The target is a WxL domain-containing protein from Ligilactobacillus.

Target sequence: MKKIKKFSLLTASVLMAGSLFSTPVFAETTGTTGGGSASTTATADIKGGSLTLNGSLSPISLSQTLNGSQISTDAQSLGSVEIIDARGTGAGYSLTASATALSGTHGNVVLTPGSVAKKDTTSDATPTLVSGAQTLTTNPTQILTAGKSSVSEGKGSYTVDLGSLQITDIPANAYAGSYSTTVTVTLNAAPTGQE

Starting minibinder sequence: SEEEEAELAAALAELEEELRRALRREEEEEEEEGGGGVAIIPINIQPRIVELPDRVVIINPIIIRIRRPRDDDDDDDD

Here is the predicted structure of the unmutated complex.
């Protein structure tokens, strides 16, 4: 028999903890007349799900006009995503961010992370994004960790505002033109980045 | 796994090629107009989400436009 050995019975020990499955048993309801002959055993098989990320993200572009001084582009939101950790394991997760080098000019690719909120109010403690501006490079920067310090953090569902992106420190002598970077945000199924 | 890394690499390469095409198109438009201030048409390169067994990767290609200052008196004199 695999995992489903005893499917049809309630466990007496569950009676006190399992208000979702049964009402508390009074002593007076008491199968006492049955003298323990009616063993009530219940098993519940709560299966783990998966770690998922949902989101509908739009293209963004950044711009600025040269003025003879060092400049920064406007800031544009990367949007929001939903993280759902239904694994039931407490294994944790993390977000990392990286960016390719700007093609043909100087400047810093800067992400300023937003915030995290519970989507379902019964979720674990809310993990937090790193506060303040993060200069992205080709080496991943960790911007969120869940479940590293506590297994009671990050299980459930959350809305994550990824924050805003901006190019800073564009030199006064930059050429006009179009440039690019590719920003990568990775949800890892472990709290310390890629394992 | 090797398959997972290849899938991610293919998605990145596809998006980089799309980026290169978009940048070439913008350069061609600037050359045709002689560098005048054209209406900025957003390049529509959609972010991609790649799902792997142990991670999910969001790939956002970003275009940055650095424009010349606009002269008030530049009325197509060449």
């Amino acid at each position: 028999m695999k995992k489903i050995k005893k499917f049809s019975l309630l466990t007496a020990s569950v009676l006190m903890a399992g208000s979702l499955f049964s009402t508390p048993v009074f002593a007076e309801t008491t199968g006492t007349t049955g003298g323990g002959s009616a063993s009530t055993t219940a098993t519940a098989d709560i299966k783990g799900g998966s770690l998922t990320l949902n989101g509908s993200l739009s293209p963004i572009s950044l711009s600025q006009t040269l003025n003879g001084s060092q400049i920064s582009t406007d800031a544009q939101s990367l949007g929001s995503v939903e993280i759902i950790d239904a694994r039931g394991t407490g294994a944790g997760y993390s977000l990392t961010a990286s960016a390719t080098a700007l093609s043909g000019t100087h400047g810093n690719v800067v992400l300023t992370p937003g915030s995290v909120a519970k989507k379902d109010t019964t979720s674990d403690a809310t993990p937090t994004l790193v506060s303040g501006a993060q200069t992205l490079t080709t080496n991943p920067t960790q911007i969120l960790t869940a479940g590293k310090s506590s297994v009671s953090e990050g299980k459930g569902s959350y809305t994550v505002d990824l924050g805003s992106l901006q190019i800073t420190d564009i030199p006064a002598n930059a050429y006009a033109g179009s440039y690019s970077t590719t920003v990568t945000v990775t949800l890892n199924a472990a709290p310390t980045g890629q394992e | 796994s090797e398959e997972e890394e290849a899938e991610l690499a293919a998605a990145l390469a596809e998006l980089e090629e799309e980026l290169r095409r978009a940048l070439r198109r913008e350069e061609e438009e600037e050359e045709e107009e002689g560098g005048g201030g054209v209406a900025i048409i957003p390049i529509n390169i959609q972010p991609r989400i790649v799902e792997l067994p142990d991670r999910v990767v969001i790939i956002n290609p970003i275009i940055i436009r650095i424009r010349r200052p606009r002269d008030d008196d530049d009325d197509d004199d060449d």

All structures and binding effects described here are predicted by computation, and none has been measured.

## Variant 1: positions 58, 60 and 71

Versus the starting design, the variant with I58→Y, N60→I and D71→R is probably the stronger binder. Positions 58 and 60 lie on the binder's second strand, which pairs with target strands through backbone hydrogen bonds. Y58 keeps isoleucine's packing against target L53 and L57 and adds hydrogen bonds to the target backbone at L53 and G55. Binder I60 adds hydrophobic contact with target L57 and L78, while R71 makes no lasting contact. Either strand mutation could explain the gain, and all three mutations pass into the incumbent.

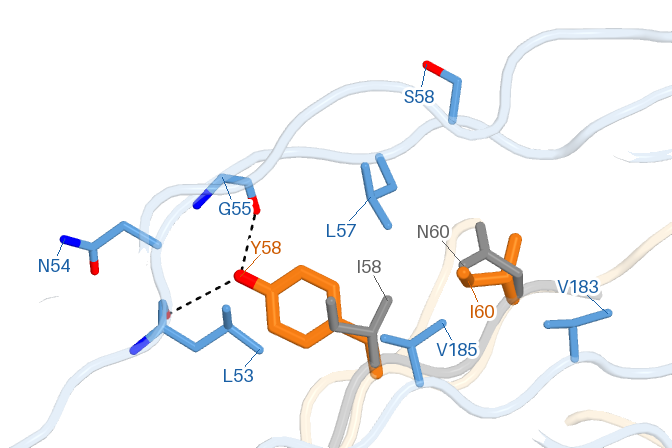
I58→Y and N60→I near target L53, G55, L57 and V183, with old side chains gray, new ones orange and target residues blue. Throughout, dashed lines are the polar contacts of just the one model drawn; the description keeps to bonds found in a majority of the models.

## Variant 2: positions 42, 62 and 64

Modelled with the target, the variant carrying P42→I, I62→V and I64→L seems no different from the incumbent, which stays. Binder V62 reaches the same target residues as isoleucine: I60, L62, L165, T181 and V183. L64 trades target S180 for L62, L102 and I170, without evident net benefit. Loop position 42 stays clear of the target.

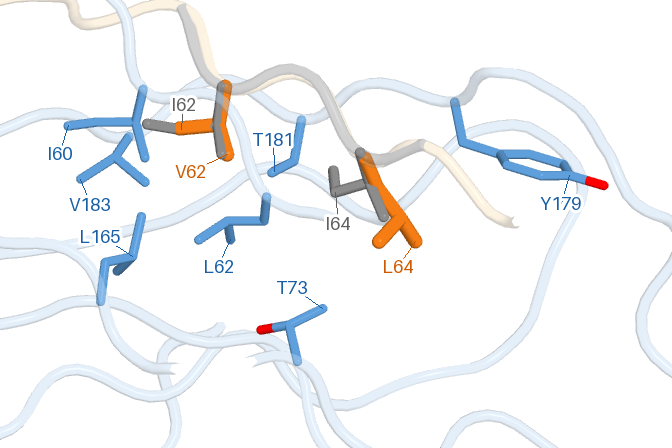
I64→L and I62→V beside target I60, L62, L165 and Y179.

## Variant 3: positions 23, 49 and 55

For L23→I, I49→K and R55→Q together, predicted affinity is similar to the incumbent's, and nothing is carried forward. On the binder's first strand, K49 gains hydrogen bonds to target N54 and the L53 backbone. Helix residue I23 loses target Y179, and Q55 rests on target T186 as arginine did. Exposed hydrogen bonds compete with water, so the new ones may be worth little.

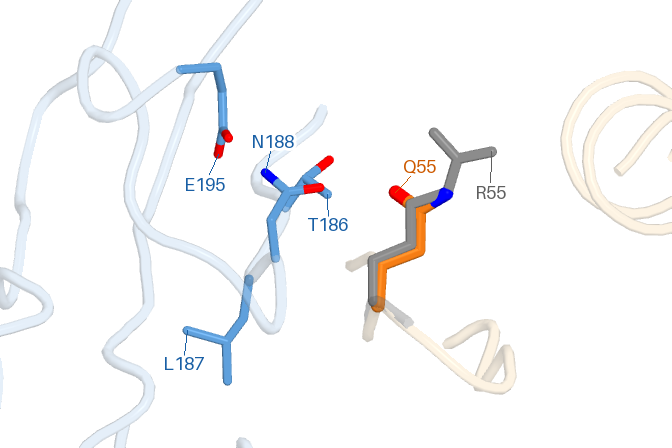
R55→Q beside target T186 and N188.

## Variant 4: positions 15, 16 and 65

Bearing L15→M, E16→W and R65→Q, the binder is predicted to bind less strongly than the incumbent, which stands. Q65 preserves the backbone pairing with target L62 and Q64 but loses arginine's hydrogen bond to target S61. The two helix positions lose their faint contacts, and binder L12 leaves target T182. Either the strand or the helix changes could be responsible.

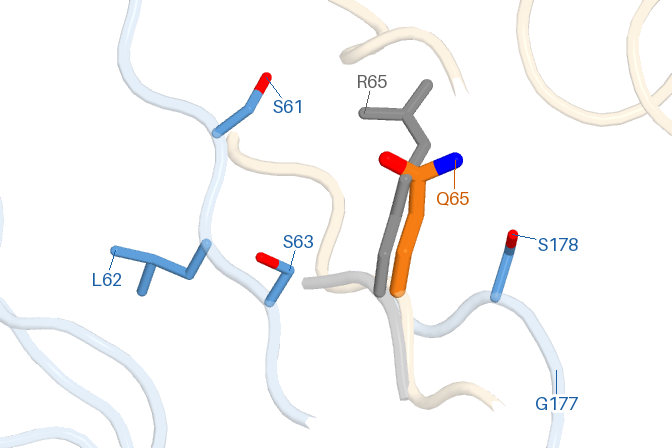
R65→Q near target S61, L62 and S63.

## Variant 5: positions 12, 59 and 65

Against the incumbent, the variant with L12→A, I59→R and R65→F is probably the weaker binder and is set aside. F65 lies against target S61 and S178, but its ring has no polar group for their hydroxyls. A12 loses target T182, although R59 now packs against target T182 and T184. The missing bond to S61 is again a plausible cost.

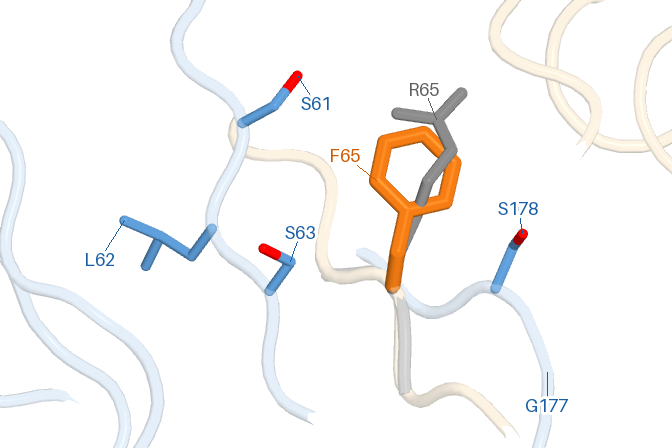
R65→F near target S61 and S178.

## Variant 6: positions 56, 63, 66 and 68

In the model, the variant combining V56→W, I63→M, I66→Y and R68→L appears a far weaker binder, leaving the incumbent in place. W56 adds packing against target T52 and L187, while M63 and L68 keep the existing contacts. Y66 exchanges target A176 for A174, and nearby the binder loses the R65 bond to target S61 and the P69 contact with target L66. Tyrosine's bulk may unsettle this end of the strand, though it is not tested alone.

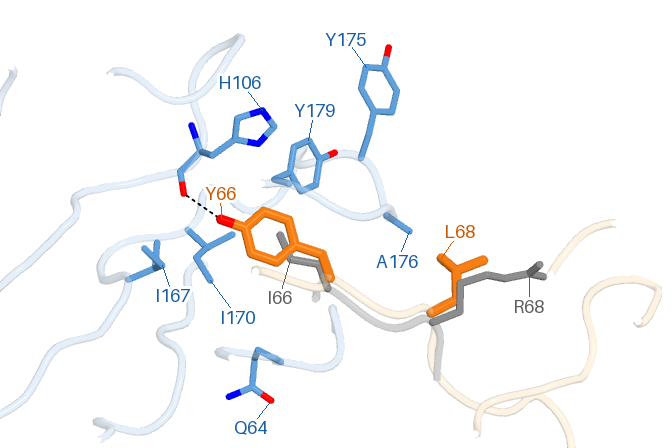
I66→Y and R68→L near target I170, A176 and Y179.

## Variant 7: positions 55, 58, 61 and 68

With R55→K, Y58→W, P61→A and R68→M, computed affinity is lower, and the incumbent remains. W58 packs against target L53, L57, V81 and V185 but lacks tyrosine's hydrogen bonds to the target backbone. A61 loses proline's packing on target P59 and its backbone bond with target I60. M68 only grazes target A176, and K55 keeps target T186. The losses at 58 and 61 are the likeliest costs.

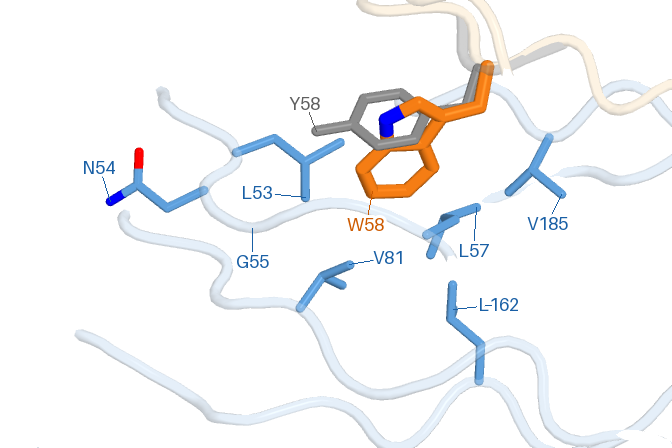
Y58→W among target L53, G55, L57, V81 and V185.

## Variant 8: positions 46, 58, 60 and 64

Carrying Q46→K, Y58→I, I60→A and I64→L, the binder is expected to hold the target less strongly, so the incumbent is kept. I58 gives up tyrosine's hydrogen bonds, and A60 is too short to reach target L57 and L78. Binder P61 also loses target P59 and I60, and loop residue K46 makes no lasting contact. L64 packs as in variant 2, which points suspicion toward positions 58 and 60.

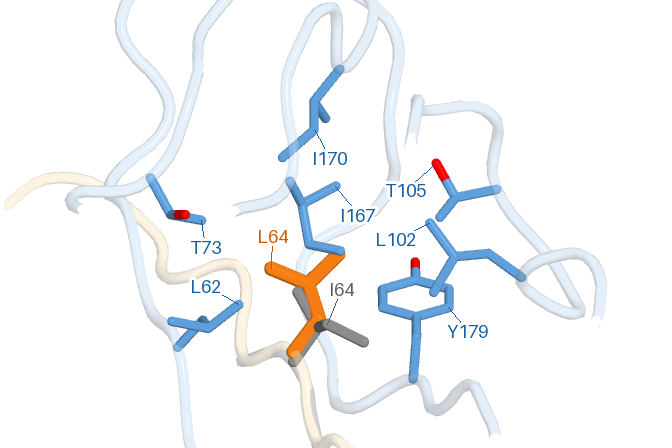
I64→L among target L62, L102, I167, I170 and Y179.

## Variant 9: positions 16, 45, 58 and 63

The variant with E16→I, I45→M, Y58→D and I63→V is probably weaker in binding than the incumbent, which it does not replace. D58 retains only the backbone bond with target V185. A short, charged side chain is a poor match for target L53 and L57, and likely explains much of the loss. Binder I16 and M45 remain marginal, and V63 keeps its backbone pairing.

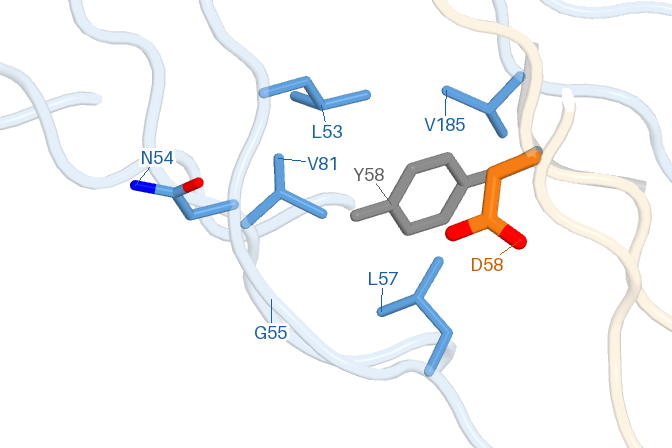
Y58→D near target L53, G55, L57 and V185.

## Variant 10: positions 15, 60, 62 and 66

When modelled, the variant with L15→F, I60→E, I62→N and I66→F looks a far weaker binder, and the incumbent stays. No reliable bound arrangement emerges, so new contacts cannot be described. In the incumbent, the isoleucines at 60, 62 and 66 face hydrophobic target residues such as L57, L165 and L66, respectively. Burying a charge and an amide there would probably be costly, though the two phenylalanines may also contribute.

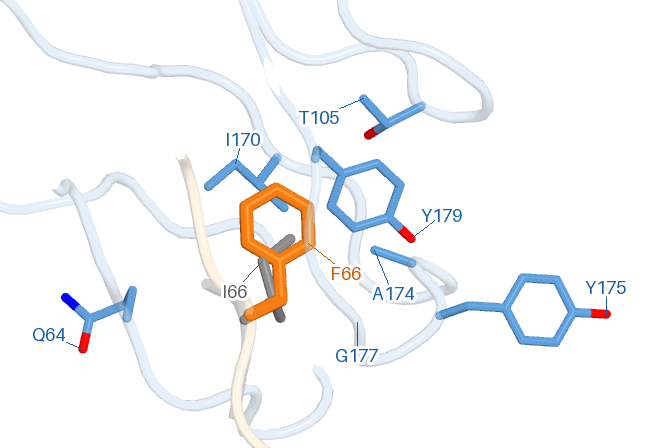
I66→F near target I170, A174 and Y179.

## Variant 11: positions 5, 46, 54 and 64

Predicted affinity for the variant with E5→Q, Q46→G, D54→L and I64→M is lower than the incumbent's, and none is retained. M64 drops target S180 but adds target T73, L102 and I170. L54 keeps its backbone bond with target A189, while Q5 and G46 have little or no contact. Binder P61 loses target P59, but the contacts do not clearly explain the decline.

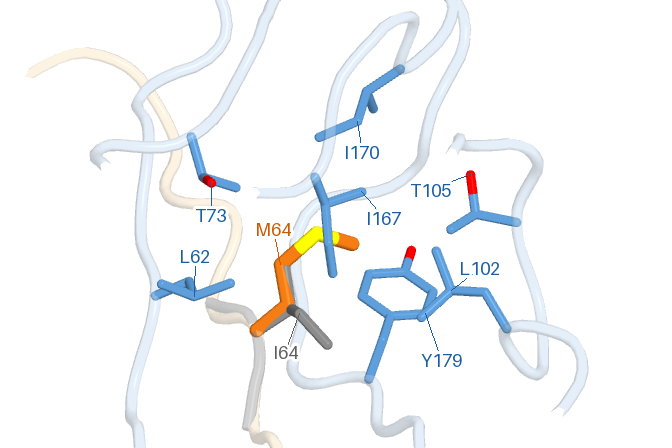
I64→M among target T73, L102, I167, I170 and Y179.

## Variant 12: positions 19, 55, 59 and 64

With L19→M, R55→Q, I59→L and I64→L, the binder is predicted to bind more strongly than the incumbent. Q55 adds a hydrogen bond to target N188, L59 settles against target T184, and L64 again reaches target L62, L102 and I170. M19 still rests on target S180, while its helix gains contacts: L12 and E16 meet target T100, and E16 hydrogen-bonds to target T182. The mutations at 55 and 64 both appeared in neutral variants, so the gain may come from the other two or from the combination. All four enter the new incumbent.

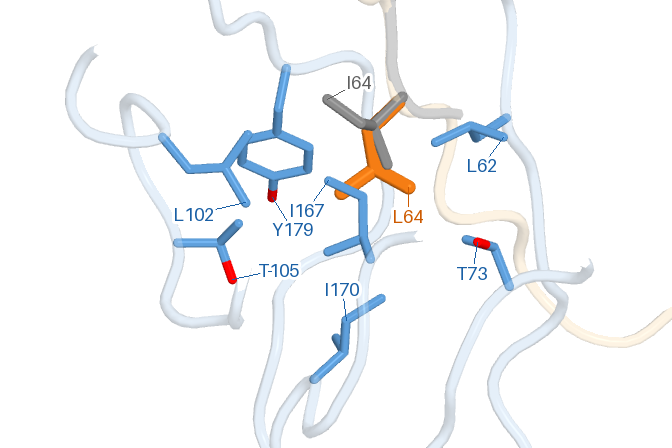
I64→L with target L62, L102, I167, I170 and Y179.

## Variant 13: positions 49, 62 and 70

Versus the new incumbent, the variant with I49→K, I62→V and R70→K is probably an equally good binder and is not adopted. K49 again bonds to target N54 and the L53 backbone, while binder Q55 loses its bond to target N188. V62 loses target L62 but keeps its other partners, and K70 makes no lasting contact. Small gains and losses may cancel.

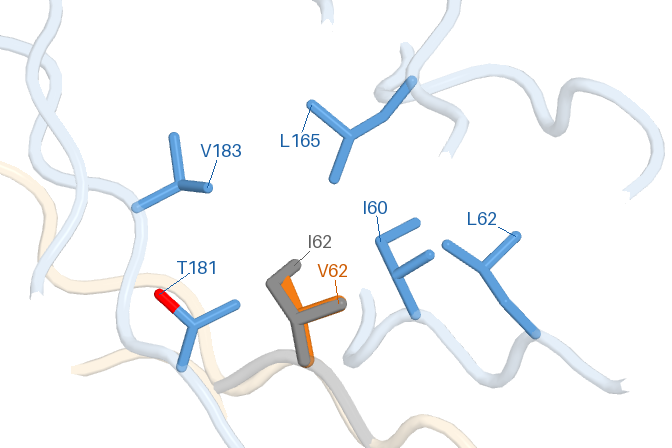
I62→V among target I60, L62, L165, T181 and V183.

## Variant 14: positions 42, 62 and 70

In the modelled complex, the variant bearing P42→I, I62→V and R70→K seems to bind about as well as the incumbent, which remains. Neither loop position holds the target, making this a fairly direct test of position 62. V62 again loses target L62, and binder I60 loses target L78. The site apparently accepts either branched hydrophobic residue.

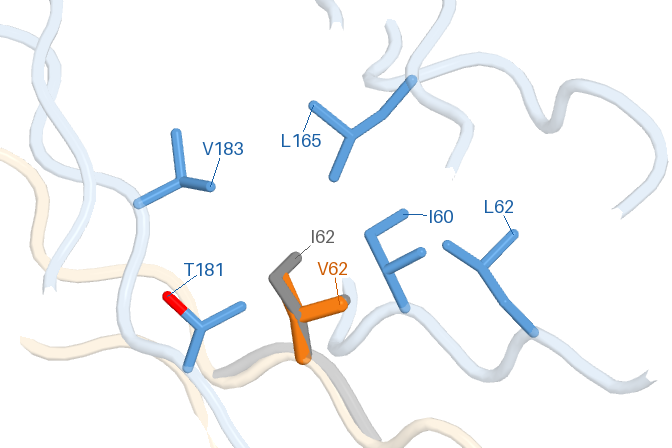
I62→V beside target I60, L62, L165 and V183.

## Variant 15: positions 47, 63, 64 and 65

For P47→L, I63→L, L64→F and R65→H, expected affinity is similar to the incumbent's, so nothing changes. F64 loses target I170 but adds T73, T105 and S180, suggesting room for a ring. H65 preserves the hydrogen bond to target S61 and adds one to target S178. These gains may offset losses nearby: L47 leaves target S58 and P59, P61 leaves target P59, and both P61 and L63 lose backbone bonds with target I60.

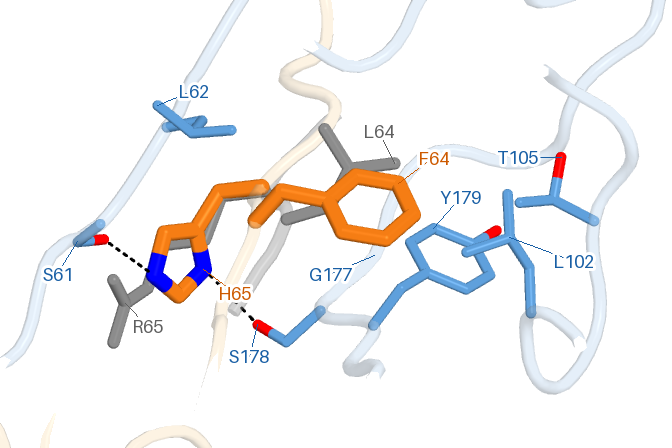
L64→F and R65→H near target S61, L102, T105, S178 and Y179.

## Variant 16: positions 45, 61 and 63

Bearing I45→V, P61→L and I63→S, the binder is predicted to bind far less strongly, and the incumbent holds. L61 loses the packing on target P59 and the backbone bond with target I60. S63 gains a hydrogen bond to target S61, though serine favors strands less than isoleucine does. V45 remains marginal, and binder L12 and E16 lose target T100. Variant 15 tolerated losing the contacts at 61 while keeping proline, so its backbone constraint may be what matters.

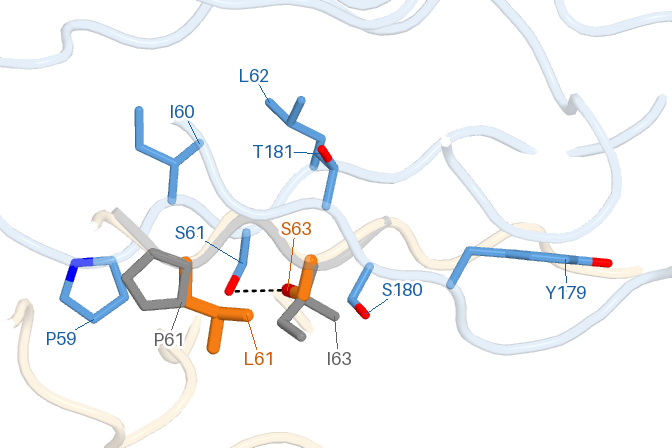
I63→S and P61→L near target P59, I60 and S61.

## Variant 17: positions 57, 61 and 65

Relative to the incumbent, the variant with V57→L, P61→S and R65→K is probably a much weaker binder and is set aside. Binder L57 adds target T184, but binder S61 loses both of proline's contacts. K65 keeps the positive charge and touches target S63, yet makes no hydrogen bond to target S61. The helix again loses target T100. The changes at 61 and 65 both echo earlier weaker variants, and their shares cannot be separated.

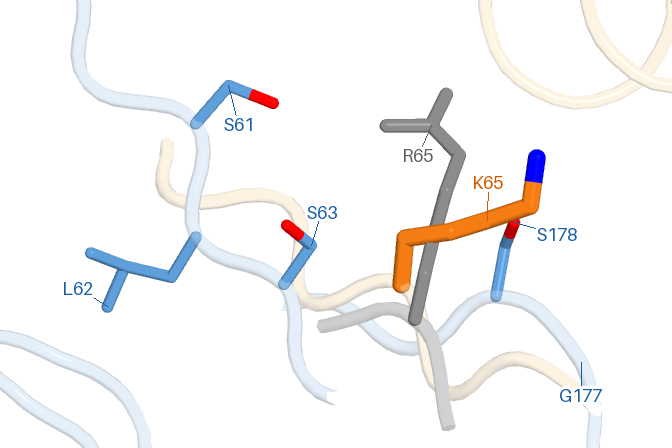
R65→K near target S61, L62 and S63.

## What the target wants

The best design is variant 12, which carries L19→M, R55→Q, I58→Y, I59→L, N60→I, I64→L and D71→R. It is predicted to bind far better than the starting design, with a confidently modelled interface.

Final sequence: SEEEEAELAAALAELEEEMRRALRREEEEEEEEGGGGVAIIPINIQPRIVELPDQVVYLIPIILRIRRPRRDDDDDDD

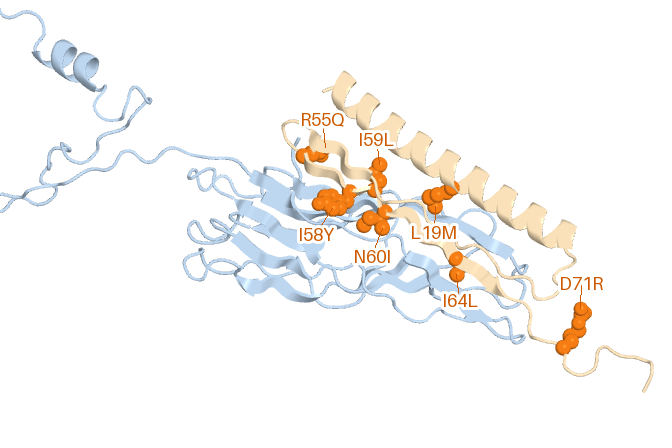
The final complex, with the target pale blue, the binder pale orange and side chains that differ from the start as orange spheres.

The predictions favor a binder strand, roughly positions 55 to 67, that pairs with target G177 to L187 along one edge and target I60 to L66 along the other. Its alternating hydrophobic side chains carry the interface. Position 58 does best with tyrosine, which both packs and hydrogen-bonds. Isoleucine suits 60 and 66, isoleucine or valine suits 62, and 64 accepts leucine, isoleucine or phenylalanine.

Between these, the predictions favor proline at 61 and a side chain at 65 that can hydrogen-bond to target S61, as arginine and histidine do. Binder helix residues 12, 16, 19 and 23 add support over target T100, T182, S180 and S178.

The changes to avoid, inferred from variants with several mutations each, are replacing P61 or Y58, putting small or polar residues at 60, polar ones at 62 or aromatic rings at 66, and losing the hydrogen bond at 65. Extra contacts alone do not reliably raise predicted affinity.